Student: What surface of the target does this binder cover?

Tutor: A largely helical face of FlgN, a flagellar export chaperone from Oscillospiraceae, where hydrophobic patches lie among charged and polar side chains. Every structure and binding effect we discuss is computed, not measured.

Student: The target sequence is: MMDKKTSGSLISYFEKLLDFYRNFLGLEKEKLDDLQNGRLDLLDECLKREQAFVLEARGLEQERAKLMNLTPQPDAKFHALIPQFPGECREQAQALFRQLSSVLTEMKETNRQNTVLLEQKIHTASAVIGKLKNRPELRKIYDEKIRGGNQPPAFLSTKI

The starting binder, a 75-residue minibinder and our first baseline, is: LLYALIKNLFFSIGFSEALDLFNDDGDPDEFPKAISYLYELFAELEELEPDEDPEEVLSKVKEKFSAIFKEIEKK

Folding the sequences together gives this model.
């Protein structure tokens, strides 16, 4: 049975983790919206923000490992720890487990949609670039069409 | 742009691999460990040159990603 202090620290950690997952999901949904609406010029910034989340995850894993060393079973998984939580903390832990699982499931679906759209955009961009390599006059017209307010493929402006 | 698309695609593939570990055998609290392996992926993505041929870049990235993800799967 975990003591009250360790149980409280773990609950606080999992609440922090849930906020982290919700913020990460929010970014992935923002990426989906950008892809769906052709705002491809935002993808470099999005990737930098995703990198920041990945770096934060390293810190969260270090914190988790430190807290788990305070338990009788440092290698136990969260679901195995739930029966060891005292009283009301057990219900909180169970609710956090469900909420964490739900957010990750939604993140998986959002990422699947992002992957499909990215593959589609790459296919389209590759075809356009192949057609433009041998036709510099068409490339100039294409650049003017983008400036004319059409949804531009951001691949032509990535460098600039 | 094609660089940005390629980088984002390979991140999403690695992200999918990390999420698949959660679905197969992992608890939701193990995802930070899985996703932390993607940090090395960003180091590989930073080595990509914007002026390189896109198909060569894609081939290089696929080879490097294959090695990284085999290590993740074989843990």
């Amino acid at each position: 049975m975990m003591d009250k202090k360790t149980s409280g620290s773990l609950i606080s950690y999992f609440e922090k983790l849930l906020d982290f997952y919700r913020n990460f999901l929010g970014l992935e949904k923002e990426k989906l919206d950008d892809l769906q609406n052709g705002r491809l010029d935002l993808l470099d910034e999005c990737l930098k923000r995703e990198q920041a989340f990945v770096l934060e995850a390293r810190g969260l894993e270090q914190e988790r490992a430190k807290l788990m060393n305070l338990t009788p079973q440092p290698d136990a998984k969260f679901h195995a720890l739930i029966p060891q939580f005292p009283g009301e903390c057990r219900e909180q832990a169970q609710a956090l487990f469900r909420q964490l699982s739900s957010v990750l499931t939604e993140m998986k679906e959002t990422n699947r949609q992002n992957t499909v759209l990215l593959e589609q955009k790459i296919h389209t961009a590759s075809a356009v670039i192949g057609k433009l390599k041998n036709r510099p006059e068409l490339r100039k017209i294409y650049d003017e069409k983008i400036r004319g307010g059409n949804q531009p493929p951001a691949f032509l402006s990535t460098k600039i | 742009l094609l660089y940005a698309l390629i980088k984002n695609l390979f991140f999403s593939i690695g992200f999918s691999e990390a999420l698949d570990l959660f679905n197969d055998d992992g608890d939701p609290d193990e995802f930070p460990k899985a996703i932390s392996y993607l940090y090395e992926l960003f180091a590989e993505l930073e080595e990509l040159e914007p002026d390189e041929d896109p198909e060569e870049v894609l081939s290089k990235v696929k080879e490097k990603f294959s090695a990284i993800f085999k290590e993740i799967e074989k843990k």

The first design makes two binder substitutions. L2, in helix 1, rests on the target's I122 and I129. D29, in helix 2, touches the target's F14 and F78 and forms a salt bridge with R64. Do L2E and D29E improve complementarity?

Tutor: Yes, predicted binding improves, and this becomes the baseline. E2 keeps only I129. E29 loses the salt bridge but retains its neighbours and hydrogen-bonds to the target's F78 backbone. Glutamate's longer reach may help, though neither substitution can be credited alone.

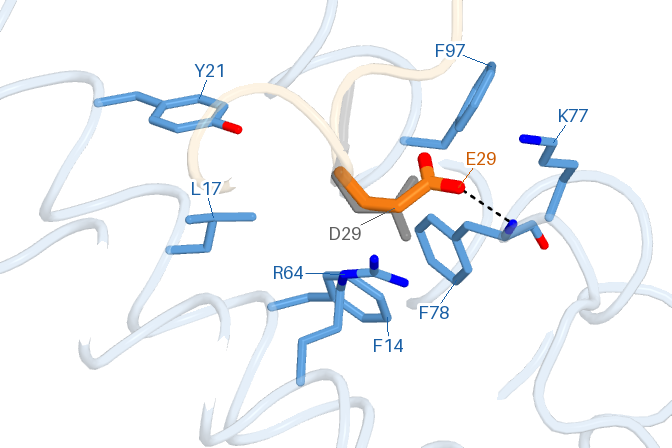
D29E near the target's F14, R64 and F78, with the old side chain gray, the new one orange and target residues blue. Each close-up shows one of several predicted models, with close polar atoms joined by dashes; the text goes by what most predictions agree on, which may be fewer bonds.

Student: The binder's N8, in helix 1, hydrogen-bonds to the target's K31 and L43 backbone. Would you expect N8Y to loosen the hold?

Tutor: Yes, the predicted hold loosens, so N8 stays. Tyrosine hydrogen-bonds to the target's D44 but loses both original bonds. The site probably suits a compact amide that can donate and accept hydrogen bonds at once.

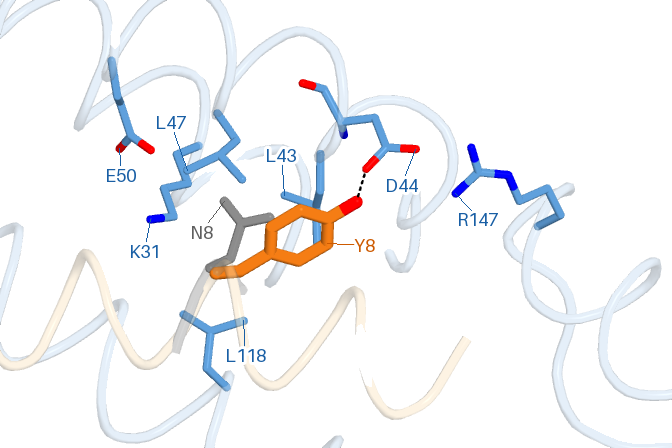
N8Y among the target's K31, L43, D44 and L47.

Student: The binder's F11, in helix 1, lies against the target's L47, E50 and V54, while loop residue D27 pairs with the target's K77. How do F11E and D27Q alter recognition?

Tutor: Predicted recognition becomes far worse, and both are dropped. No reliable binding arrangement emerges. Placing a carboxylate beside the target's leucine and E50 could be costly, as could losing the salt bridge.

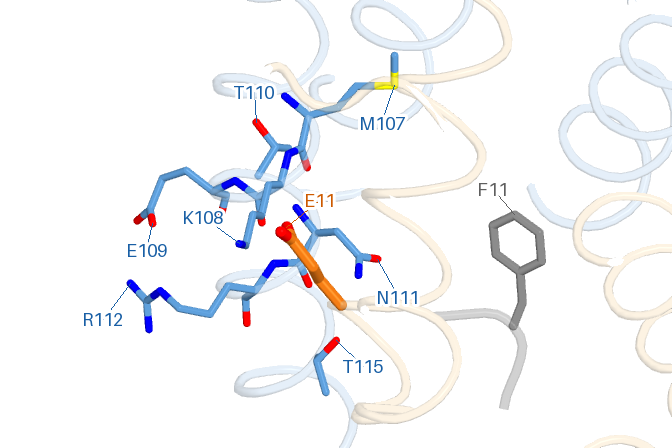
F11E laid onto the earlier design's pose, with the target's M107, K108, N111 and T115.

Student: The binder's L5, in helix 1, meets the target's L43, K121 and I122. P28, in helix 2, nestles against the target's F97, L100 and S101. Any binding benefit from L5F and P28K?

Tutor: None. The pair is a large predicted liability and is discarded. The model cannot place this binder with confidence. Phenylalanine may crowd its site, or lysine may bring charge into a greasy patch.

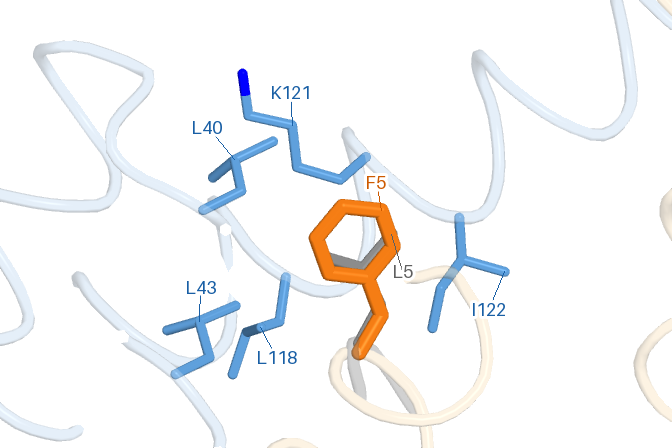
L5F beside the target's L40, L43, K121 and I122.

Student: In binder helix 2, F42 contacts the target's L47, Q51 and V54, and E46 grazes Q51. With F42I and E46K, would the binder hold more firmly?

Tutor: No, about as firmly in the prediction, so the baseline stands. Isoleucine keeps the target's L47 and Q51 but loses V54, while lysine hydrogen-bonds to Q51. Small gains and losses may cancel.

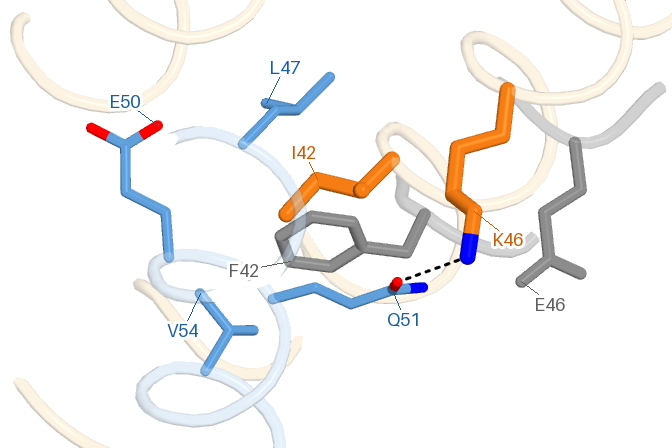
F42I and E46K with the target's L47, E50, Q51 and V54.

Student: L1, at the binder's tip, touches the target's L40. True or false: L1M changes binding very little.

Tutor: False; predicted binding improves, and M1 joins the baseline. Methionine touches the same leucine. Its flexible chain might settle there more easily, but the contacts don't explain the gain.

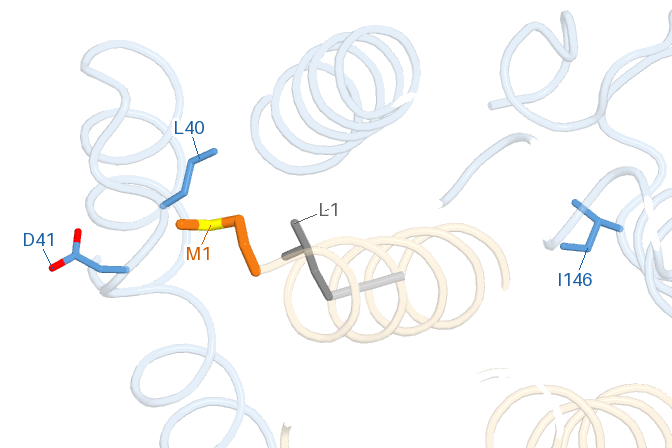
L1M near the target's L40, D41 and I146.

Student: The binder's P54, in helix 3, has no lasting target contact. Does P54I improve complementarity?

Tutor: No, predicted binding is essentially unchanged, and proline stays. Isoleucine finds no steady partner either, presumably because this position lies outside the interface.

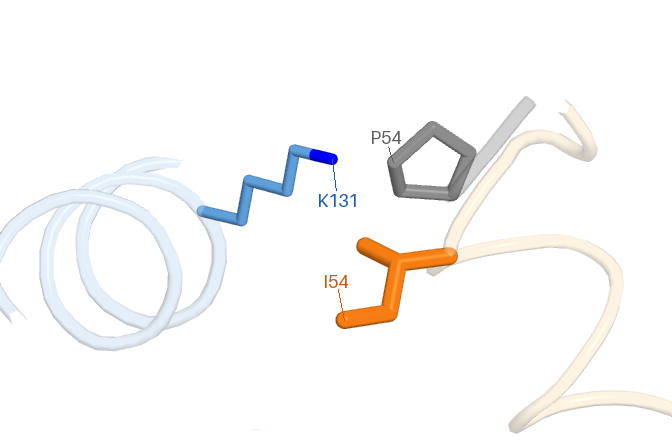
P54I with the target's K131.

Student: The binder's F31, in helix 2, sits against the target's Y21, L104 and M107. Would you expect F31L to loosen the hold?

Tutor: Yes, it loosens in the model, so F31 remains. Leucine keeps the target's Y21 and L104 but no longer reaches M107. This hollow seems to need the larger ring to fill it.

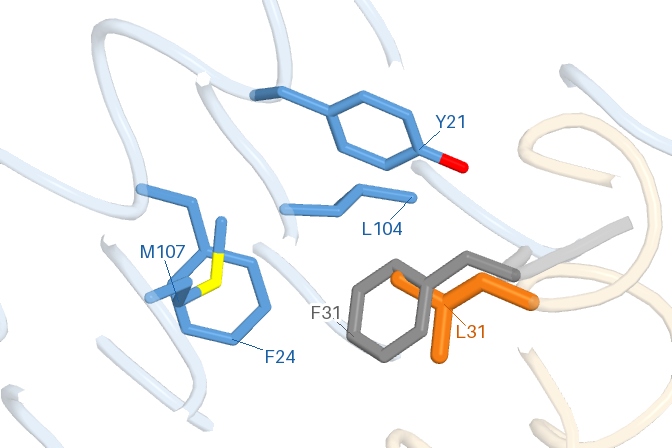
F31L among the target's Y21, F24, L104 and M107.

Student: The binder's L9, in helix 1, touches the target's L118, E119 and I122. E30, in helix 2, only brushes the target's R64. How do L9R and E30K alter recognition?

Tutor: Predicted recognition is about the same, and neither is adopted here. Arginine keeps leucine's neighbours, reaches the target's T115 and forms a salt bridge with E119. K30 still brushes R64. Its positive charge could offset the new bridge, but that is a guess.

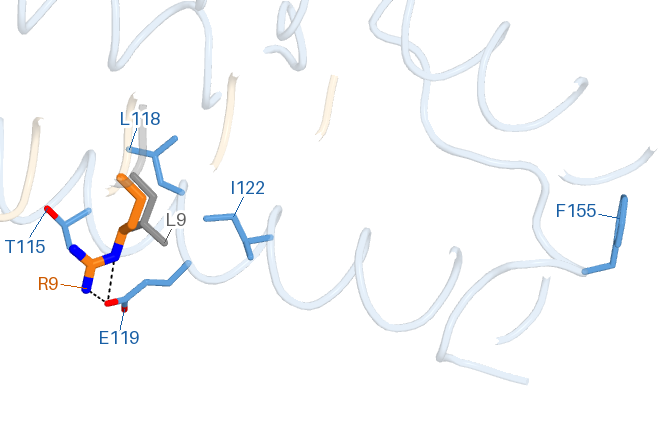
L9R beside the target's T115, L118, E119 and I122.

Student: The binder's I35, in helix 2, contacts the target's A57, while P54 has no regular partner. Any binding benefit from I35F with P54I?

Tutor: None. They are a predicted liability and are left out. Phenylalanine adds the target's F20, F24, F53 and V54, and I54 skims I122 and S126. Since P54I alone is neutral, suspicion falls on I35F. Its bulk may crowd the interface, so more contact need not mean a better fit.

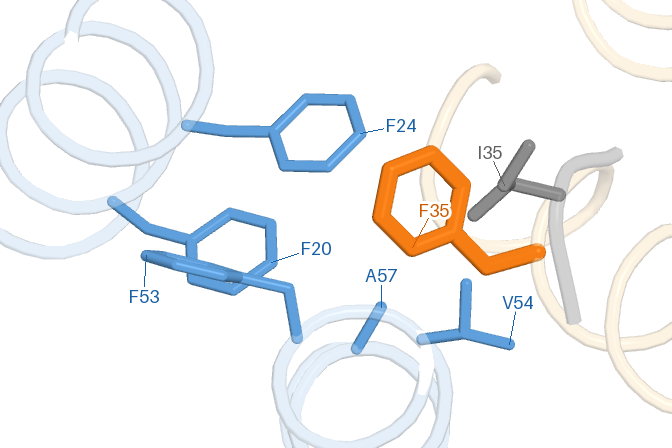
I35F among the target's F20, F24, F53, V54 and A57.

Student: Besides resting on the target's F97, L100 and S101, the binder's P28 makes a backbone hydrogen bond to Y21. E73, in helix 3, has no steady contact. Would P28S with E73K hold the target more firmly?

Tutor: No, less firmly by prediction, so both are dropped. Serine keeps none of proline's contacts, and K73 gains none. Losing the rigid, nonpolar ring is the likelier cause, though it isn't isolated.

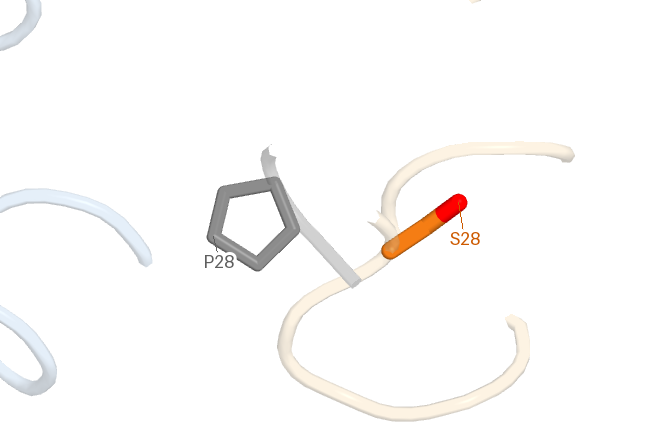
P28S, with the old binder laid onto the new pose and no target residue close enough to draw.

Student: The binder's P32, in helix 2, touches the target's L17, Y21 and A57. True or false: P32V changes binding very little.

Tutor: True, as predicted, and the baseline keeps proline. Valine retains those neighbours and adds a backbone hydrogen bond to the target's Y21. Either small nonpolar residue appears to fit.

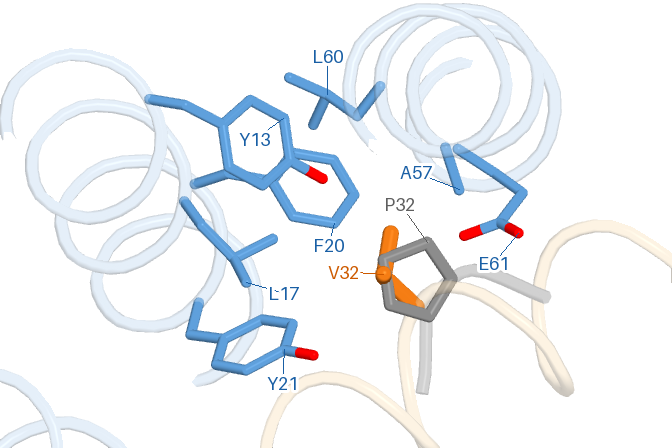
P32V near the target's L17, Y21 and A57.

Student: The binder's F15, in helix 1, lies against the target's F24, E28, M107 and N111. D27 pairs with the target's K77 and hydrogen-bonds to H79. Do F15E and D27R improve complementarity?

Tutor: No, predicted binding worsens sharply, and neither is kept. There is no trustworthy docked structure. Glutamate would face the target's E28 and arginine its K77, so repulsion at either site is plausible, as is the loss of aromatic packing.

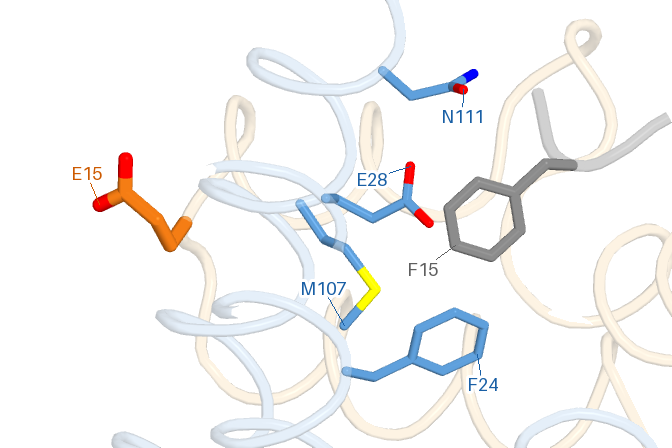
F15E laid onto the earlier design's pose, with the target's F24, E28, M107 and N111.

Student: E55 and F65, in binder helix 3, make no consistent target contact. Would you expect E55D and F65L to loosen the hold?

Tutor: No, the predicted hold is about the same, and the baseline stands. D55 just grazes the target's S126 and L65 finds no partner, so there is probably little to gain or lose.

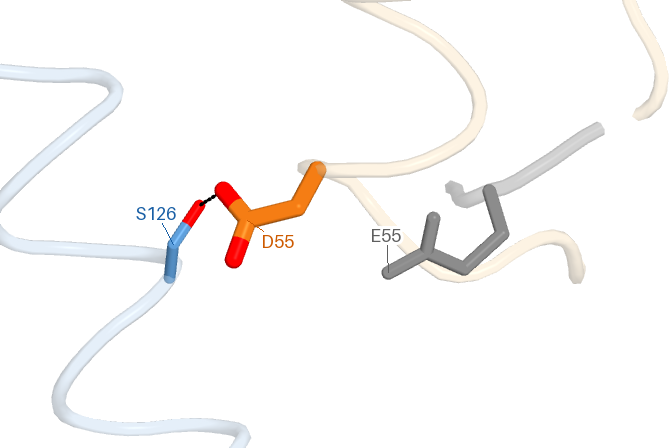
E55D with the target's S126, the old binder laid onto the new pose.

Student: The binder's L58, also in helix 3, likewise lacks a steady contact. How does L58Y with F65L alter recognition?

Tutor: Predicted recognition barely changes, and neither is carried forward. Both new residues stay out of lasting contact, again suggesting that this helix contributes little directly.

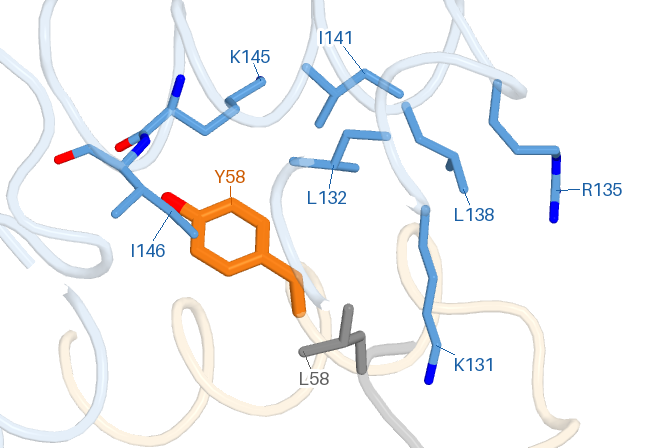
L58Y with target residues including K131, L132, R135 and L138.

Student: In the baseline, the binder's L9 touches the target's L118, E119 and I122, and F42 touches Q51 and V54. Any binding benefit from L9R with F42I?

Tutor: Yes, a large predicted benefit, making this the baseline. R9 gives up the target's L118 but forms a salt bridge with E119 and keeps I122. I42 trades V54 for L47, and the binder's S36 now hydrogen-bonds to the target's R58. Arginine plausibly suits a site that is part greasy and part acidic. Yet each substitution is neutral in its earlier pairing, so neither earns sole credit, and the contacts don't fully explain the size of the gain.

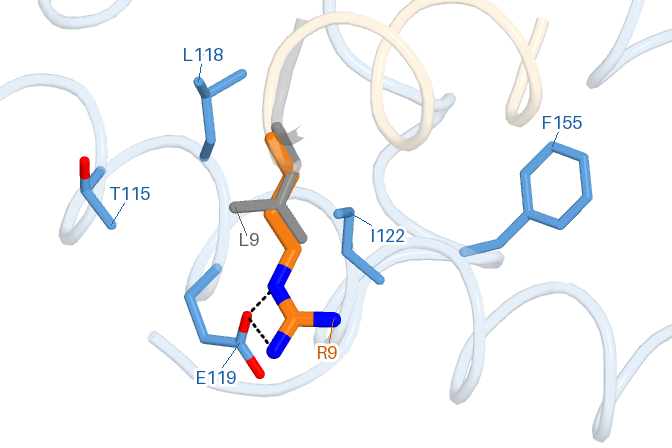
L9R with the target's T115, L118, E119 and I122.

Student: The binder's Y39, in helix 2, lies across the target's Q51, L55 and R58, with a backbone hydrogen bond to Q51. Would Y39E give a firmer hold?

Tutor: No, a far weaker one in the prediction, so Y39 stays. Glutamate forms a salt bridge with the target's R58 but loses Q51 and L55, and the binder shifts position. A charge pair apparently cannot replace the ring's broad packing.

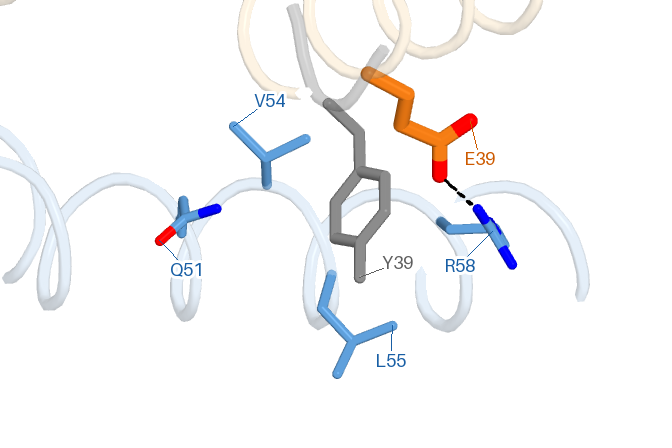
Y39E beside the target's Q51, V54, L55 and R58.

Student: Which design is best overall?

Tutor: The one carrying L1M, L2E, L9R, D29E and F42I. Its predicted binding is far better than the start's, with a confidently modelled interface.

Its sequence is: MEYALIKNRFFSIGFSEALDLFNDDGDPEEFPKAISYLYELIAELEELEPDEDPEEVLSKVKEKFSAIFKEIEKK

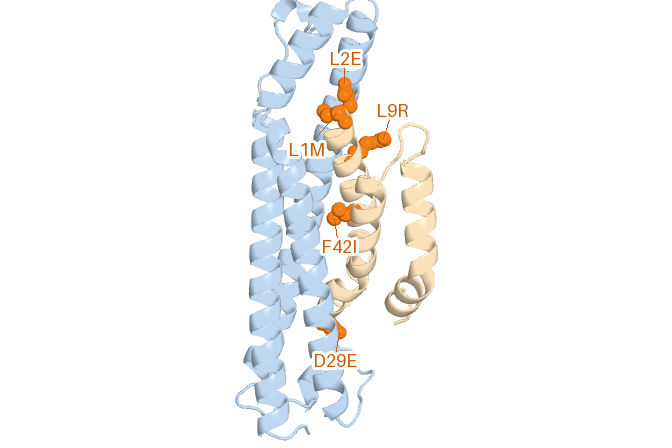
The final complex, with the target pale blue, the binder pale orange and side chains that differ from the start as orange spheres.

Student: So what does this target want from a binder?

Tutor: The predictions favor an interface carried by binder helices 1 and 2 and the loop between them. The clearest preferences are for aromatic rings at binder positions 31 and 39, a compact amide at 8 and methionine over leucine at 1. Position 32 accepts proline or valine, while 35 seems to prefer isoleucine to a ring.

On evidence from paired substitutions, they also favor arginine at 9, facing the target's E119, together with isoleucine at 42, and glutamates at 2 and 29. They support keeping the binder's nonpolar L5, F11, F15 and P28, and its acidic D27 near the target's K77.

What they disfavor is trading packed rings for charges, shrinking F31, or adding bulk at 8 and probably 35. The helix 3 substitutions offer no predicted gain.